# Reshaping a helical minibinder against a Bacteroidota transporter

The starting design was an 81-residue minibinder that laid two helices against a transporter from Bacteroidota, or possibly one domain of that protein.

Target sequence: MYGYTKQYQNNNASSMKKHYPFTLAILTLGGISNTLFGQTLPSIQLDRPDQTECPFITPTRYIQIENGILNEKQNSSTMVSAQSSLWKYGINEKLELRIITEFTTANRNFEGKIAMSPITIGFKTALLEEKGFRPKTSFIGHISSSKLGSSSLETPYIAPSFRFTMQHTLTKNISLAYNLGAEWDGKNAGQTYIYTLTTGIGLSPKISFYSELYGFLAADQLPDHRLDGGLTYLVNHNLMTDISGGIGLTENAAQHYIAIGLSYRFNTQSP

Starting binder sequence: DDDEIDKLIAKLVLLFILFAAVSAQIAEVSDKIDDDKKKKKKDDDDDDDKEKLKKLKKIQAKTMQKIMEVFFEFFELDEDQ

The two are predicted to dock like this:
Amino acid sequence: MYGYTKQYQNNNASSMKKHYPFTLAILTLGGISNTLFGQTLPSIQLDRPDQTECPFITPTRYIQIENGILNEKQNSSTMVSAQSSLWKYGINEKLELRIITEFTTANRNFEGKIAMSPITIGFKTALLEEKGFRPKTSFIGHISSSKLGSSSLETPYIAPSFRFTMQHTLTKNISLAYNLGAEWDGKNAGQTYIYTLTTGIGLSPKISFYSELYGFLAADQLPDHRLDGGLTYLVNHNLMTDISGGIGLTENAAQHYIAIGLSYRFNTQSP
Amino acid sequence: DDDEIDKLIAKLVLLFILFAAVSAQIAEVSDKIDDDKKKKKKDDDDDDDKEKLKKLKKIQAKTMQKIMEVFFEFFELDEDQ
Repeated sequence: MYGYTKQYQNNNASSMKKHYPFTLAILTLGGISNTLFGQTLPSIQLDRPDQTECPFITPTRYIQIENGILNEKQNSSTMVSAQSSLWKYGINEKLELRIITEFTTANRNFEGKIAMSPITIGFKTALLEEKGFRPKTSFIGHISSSKLGSSSLETPYIAPSFRFTMQHTLTKNISLAYNLGAEWDGKNAGQTYIYTLTTGIGLSPKISFYSELYGFLAADQLPDHRLDGGLTYLVNHNLMTDISGGIGLTENAAQHYIAIGLSYRFNTQSP
Repeated sequence: DDDEIDKLIAKLVLLFILFAAVSAQIAEVSDKIDDDKKKKKKDDDDDDDKEKLKKLKKIQAKTMQKIMEVFFEFFELDEDQ
């Protein structure tokens, strides 16, 4: 199951036999209209807010920070609020370092405290450039630490995940992007397979829209399929804002969410 | 050059997939050991699982070390420009 955060367990983990496949929900955005027209430094391209991670690498020696706040109704009784930050550093044109922090609250009354998910580290590396029917392709590997977060969200095991990220340019204003991957929750041995499929549409040089289908498939759980969409606004070449929302399509899926984001990059070597 | 960078990328991806596979096996063997404790079994299979877990954790650590070495090689290439 994708979409379970570790705080869903709350500290009543006396039901230790349960499936708690919690997914770090990283809101991503596929960069659409600017990637084909940029020279050496196109405008900022995000992995948020859609679930489809983009295949583009953060520019060399840039730090890029993608921040989001999400409110998600997981079932009739559980609401999750999360703040996430994805920190990226461009090592070179083909390799990017990634660090993810996430803070969550899962109680309706919010009397409980904000809890930090185990810090996730990882990388994105470029594999293939787009050519004809071949998509621009990259690989993302993440490792969620088991203990570098709040004790209420610790996991018994280190939790890896990976994705292959692909994007096609259909026209100058329309892209098709998708991911295939797997993740582990750090508690159970079984993996959850992930797919995403996103169509992105440039509405203007500064505004883009996306619509996305995605899901999480685990052998001993009902299918989890979801639909979402969002808008991005390019404030300038290094600053983008976004808004998004989605709904669950199956009984096992979270019911709905809304999210906003703010993302910024800067050159670490500027005078 | 580009050939060296491509070889490092392939190595990194393969090492990460190995790390994920070993991590999944660690979780599986650990679940077996925990289940045996709940049933209070005392047989040789339990000792074999504990030894397997120890070997798997060593492989996991060594795989991570190799991943880190690849990252350092990327930083060295960047400095040389």

Helix 1 ran across a largely hydrophobic face of the target's strands. Binder D6 formed a salt bridge with target K94, binder F16 sat among target F123, F139, I143 and F162, and binder A20 and A24 lay against target W184. On helix 2, binder F71, F74 and F75 covered the patch around target I91 and L95.

All structures and outcomes here are model predictions, and experiments might show something different. Each design was compared with the baseline, meaning the best design up to that point.

## The middle and far end of helix 1

A27T was predicted to place the binder far below the baseline. Binder A27 had rested against Y157 and A189 in the target's loops, and with threonine there the model found no reliable pose. Threonine is bulkier and less suited to a helix, but the contacts did not reveal the cause.

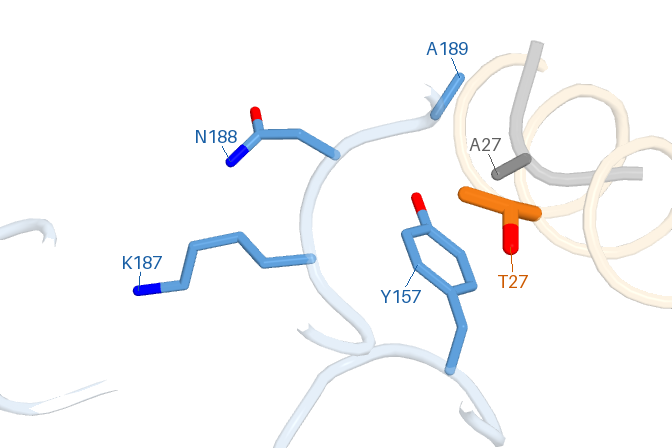
A27T beside target Y157, N188 and A189, with the old side chain gray, the new one orange and target residues blue. Dashes in these pictures mark polar contacts in a single prediction; the description keeps to bonds found in a majority of the models.

With F16Y, A20V and A27S together, predicted binding was severely impaired, and the binder could not be placed with confidence. Tyrosine added a hydroxyl at the mostly nonpolar site of binder F16, valine added bulk against target P160 and W184, and serine made position 27 polar. Any of them could have been responsible.

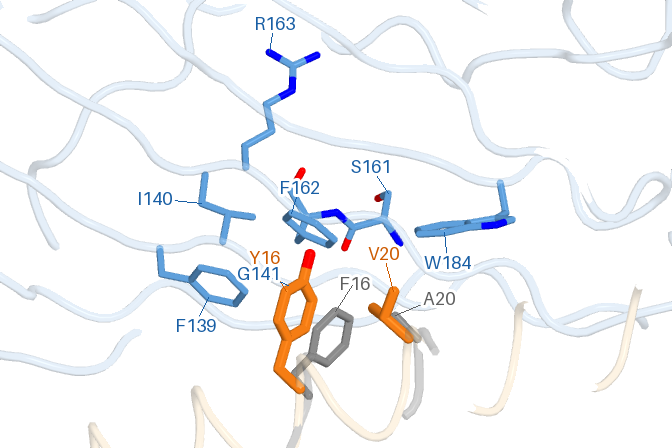
F16Y and A20V overlaid on the baseline pose, near target F139, F162 and W184.

According to the prediction, V13Y, F16Y and A27K made the binder much worse at holding the target. No convincing complex emerged. Binder V13 had touched target F139, and both it and A27 gave way to much larger residues, so crowding was plausible. F16Y had now appeared in two unsuccessful designs, though never alone.

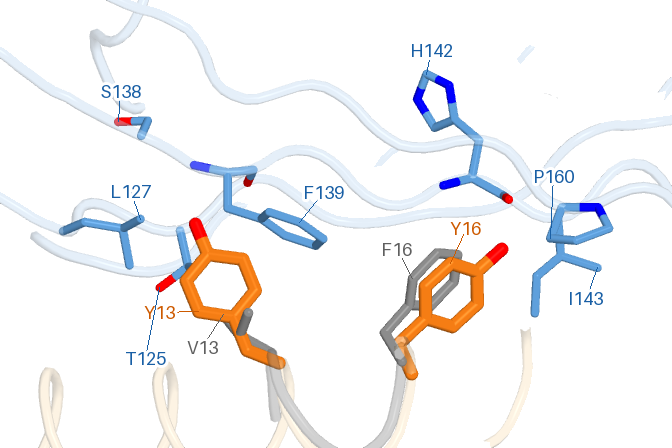
V13Y and F16Y overlaid on the baseline pose, near target T125, F139 and I143.

The combination of F16H, A27T and K57E ranked above the baseline in the prediction. Binder H16 kept most of phenylalanine's packing, gave up target F162, and hydrogen-bonded to the backbone of target H142 and S161. Histidine offers a flat ring with polar nitrogens, which may suit a greasy site with backbone groups within reach. Binder T27 added a contact with target N188, while position 57 made no lasting contact before or after.

A27T had fared badly alone, so its effect seemed to depend on the accompanying mutations. The histidine's hydrogen bonds were an attractive explanation, but F16H was not tested separately. All three mutations entered the baseline.

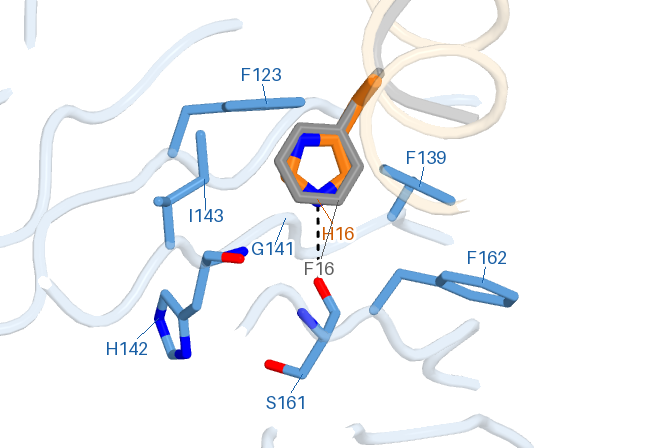
F16H among target F123, F139, H142, I143 and S161.

## Helix 2 and the residues facing target W184

With F74I and D78S, modelled binding improved. Binder I74 touched target L95, as the phenylalanine had. Binder D78 had formed a salt bridge with target R61, whereas S78 made a backbone hydrogen bond to R61, nestled against I91 and N92, and hydrogen-bonded to N92. Binder F71 lost contact with target F123. A small polar residue may have fitted this edge better than a charged one, although the two mutations could not be separated. Both were carried forward.

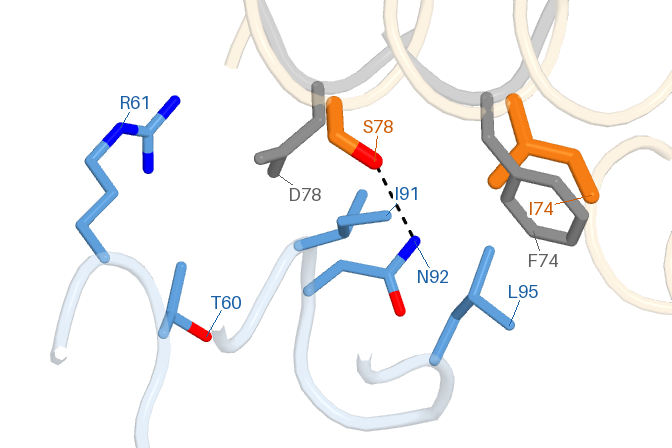
F74I and D78S near target R61, I91, N92 and L95.

The model judged that I17V, A24F and F75Y left the binder worse at holding the target. Binder V17 still met target F139, and Y75 still met I91. Binder F24 reached beyond target W184 to E183 and Q191, but the neighboring contacts shifted. Binder F19, A20 and S23 gained partners, while A20 lost W184 and both S30 and D31 lost target Y157. The large ring may have nudged helix 1 away from that loop, though it was only one of three changes.

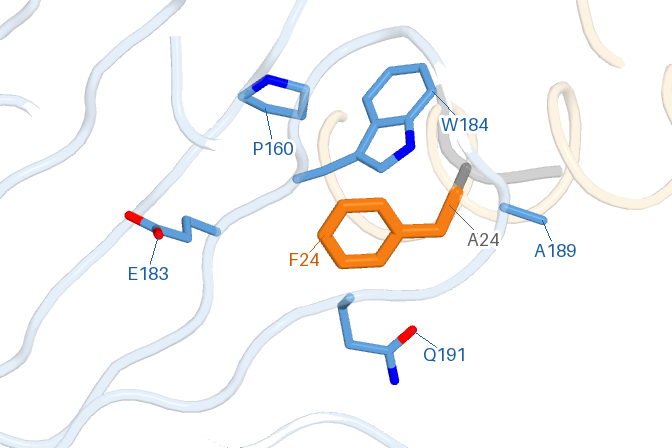
A24F near target E183, W184 and Q191.

S78V fell far below the baseline in the prediction. Valine still touched target N92, but the serine's hydrogen bonds to R61 and N92 disappeared, and binder positions 75 and 78 both lost target I91. Valine has no hydroxyl and branches close to the backbone, so this single mutation suggested that serine's polarity, small size or both mattered here.

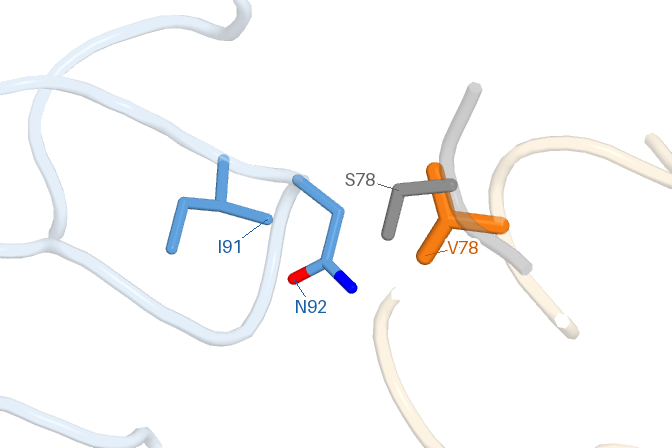
S78V beside target I91 and N92.

Under A24R, predicted binding was badly impaired, with no dependable pose. Binder A24 had set only a methyl group against target W184. Arginine can stack on tryptophan, but this result and the earlier design containing A24F suggested that the position had little room for a large residue.

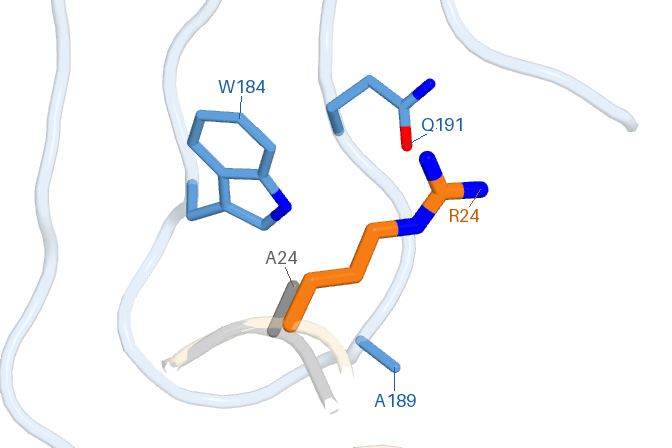
A24R overlaid on the baseline pose, near target W184, A189 and Q191.

According to the model, A20Y with S78H greatly weakened the binder's hold, and its placement became uncertain. Both mutations put rings where small residues had fitted closely, binder A20 against target P160 and W184 and binder S78 against I91 and N92. Crowding at either site could have explained the result.

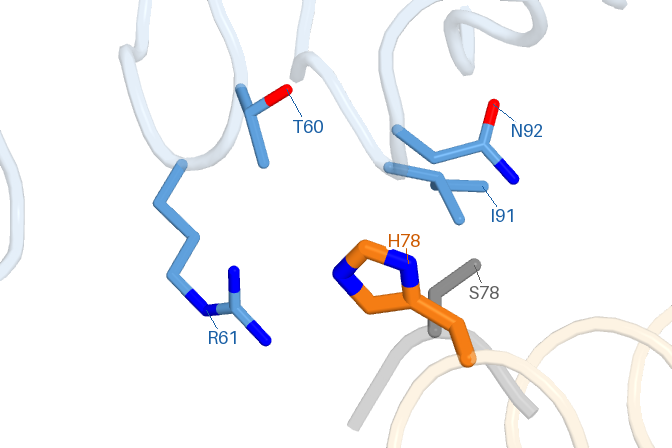
S78H overlaid on the baseline pose, near target R61, I91 and N92.

L12M with A20S came out about level with the baseline in the prediction. Binder M12 kept leucine's contact with target F123 and also reached L95, while S20 retained P160 and W184. Methionine is hydrophobic like leucine, and serine is nearly as small as alanine, which probably explained the tolerance. Neither was kept.

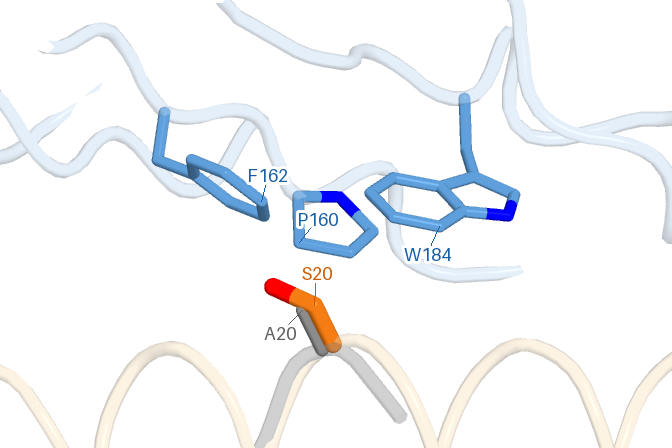
A20S near target P160, F162 and W184.

## The two ends of helix 1

With D6K and T27V, predicted binding was roughly preserved. Binder K6 replaced the salt bridge to target K94 with a nearby like charge. Binder V27, similar in shape to threonine, kept target Y157, N188 and A189, although binder D31 lost its hydrogen bond to Y157. Unless the mutations offset each other, neither the salt bridge nor the threonine hydroxyl appeared essential. The baseline stayed unchanged.

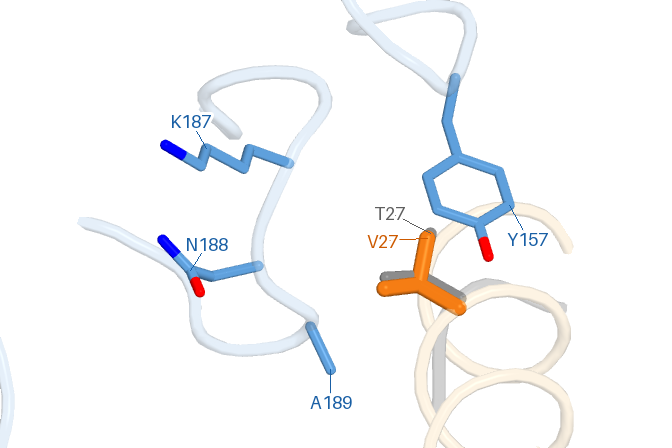
T27V beside target Y157, N188 and A189.

I5Q was predicted to make the binder better at holding the target. Binder I5 had only grazed target N92, whereas glutamine hydrogen-bonded to it, pairing one amide with another. Elsewhere, binder I17 gained target F162, binder F19 lost I158, and the packing of binder F75 and S78 on I91 faded. This lone mutation suggested that a polar partner suited N92 better than a hydrophobic one. It joined the baseline.

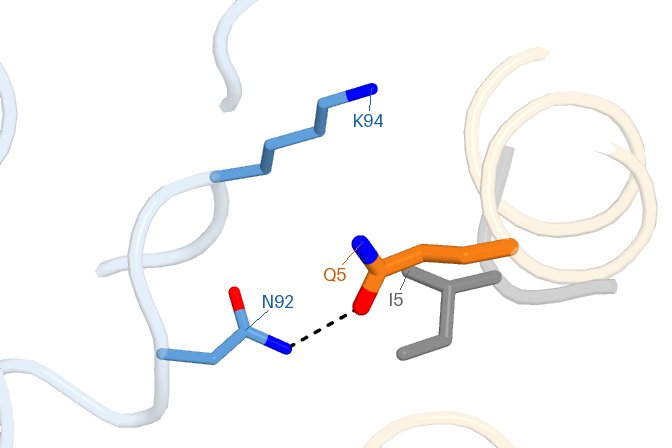
I5Q near target N92 and K94.

## Across both helices

The prediction put A20S, E69D and F75V far below the baseline, without a trustworthy pose. A20S had been tolerated earlier, which cast suspicion on the other two mutations. Yet binder E69 had no persistent target contact, and F75 now only brushed target I91, so the contacts explained little. Aspartate and valine both favor helices less than the residues they replaced and may have unsettled helix 2.

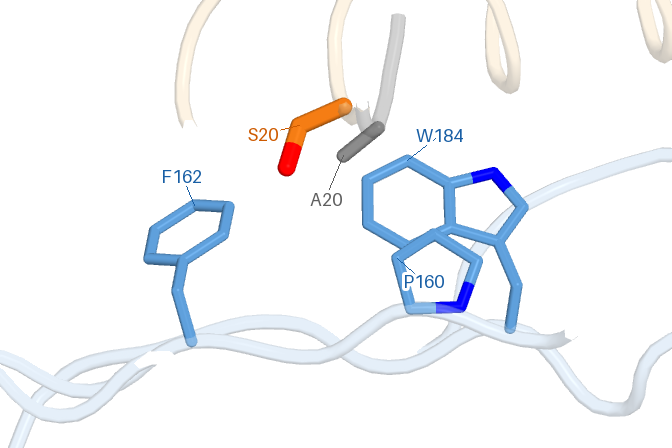
A20S beside target P160, F162 and W184.

Under D47F, modelled binding was severely impaired, and no clear pose remained. Binder D47, on helix 2, had made no stable contact with the target, so the interface offered no explanation. Replacing a charge with an aromatic ring may have altered the binder's own predicted structure.

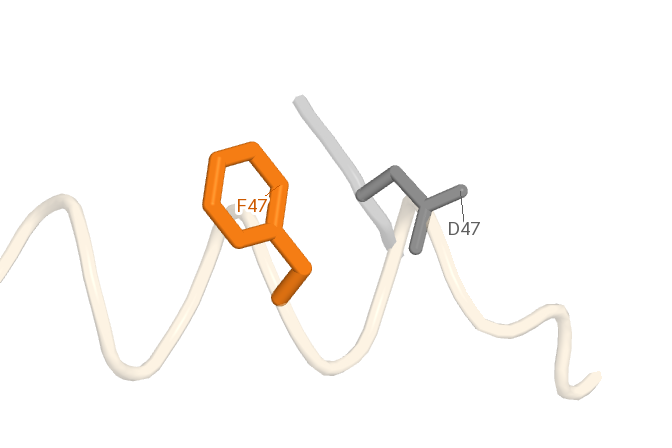
D47F overlaid on the baseline pose, with no target residue close enough to be drawn.

According to the prediction, I17L, A20S and F75V made the binder far worse at holding the target, again leaving its position unresolved. Binder I17 had lain against target F139 and F162, where leucine would present a different shape. The pairing of A20S and F75V had now fared badly twice, hinting that F75 mattered more than its slight contact implied, though F75V was never tested alone.

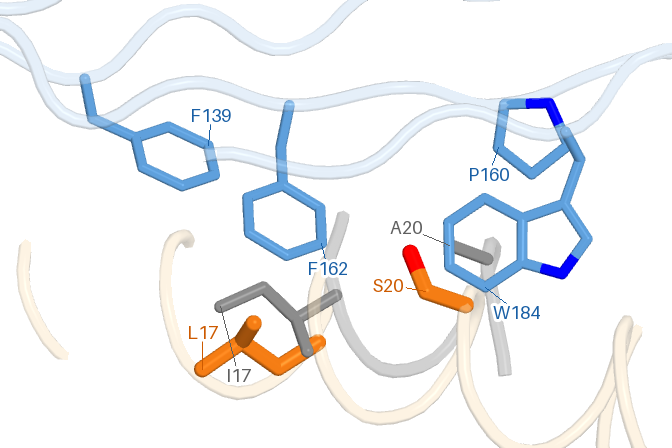
I17L and A20S near target F139, P160, F162 and W184.

L12M, A20V and T27Q ranked far below the baseline in the model, which could not settle on a complex. L12M had been tolerated before. The likelier causes were valine crowding target P160 and W184, or the long glutamine fitting poorly against target Y157, N188 and A189.

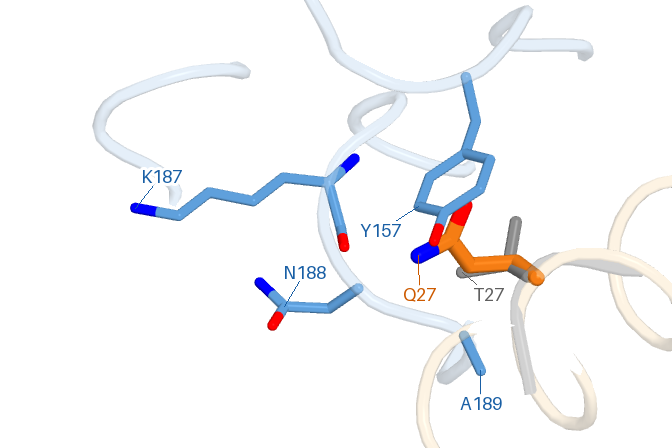
T27Q overlaid on the baseline pose, near target Y157, N188 and A189.

## What this target wants from a binder

The best design carried I5Q, F16H, A27T, K57E, F74I and D78S. It was predicted to bind far better than the start, with a confidently modelled interface.

Final binder sequence: DDDEQDKLIAKLVLLHILFAAVSAQITEVSDKIDDDKKKKKKDDDDDDDKEKLKKLEKIQAKTMQKIMEVFFEIFELSEDQ

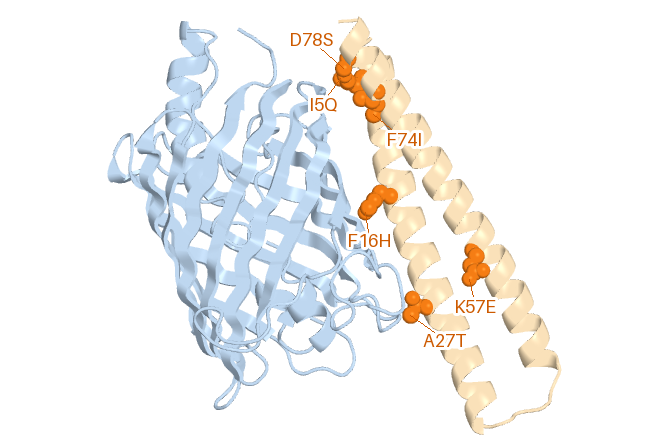
The final complex, with the target pale blue, the binder pale orange and side chains that differ from the start as orange spheres.

The predictions favored a hydrophobic stripe along helix 1, with binder I9, L12, V13, I17 and F19 covering target T125, F123, F139, F162 and I143. Within it, histidine at binder position 16 combined ring packing with hydrogen bonds to the target backbone. On helix 2, binder F71 and I74 covered target I91 and L95, and every design that replaced F75 did worse, though always with other mutations present.

At the edge of the site, the predictions favored neutral polar partners for target N92, namely glutamine at binder position 5 and serine at 78. They favored small residues at positions 20 and 24 against target W184. Position 27 accepted compact threonine or valine once H16 and E57 were present.

Designs with bulky residues at binder positions 20 or 24, long ones at 27, tyrosine at 16, or valine or histidine at 78 were all disfavored, although many of these changes were seen only in combination. So was phenylalanine at 47, well away from the target.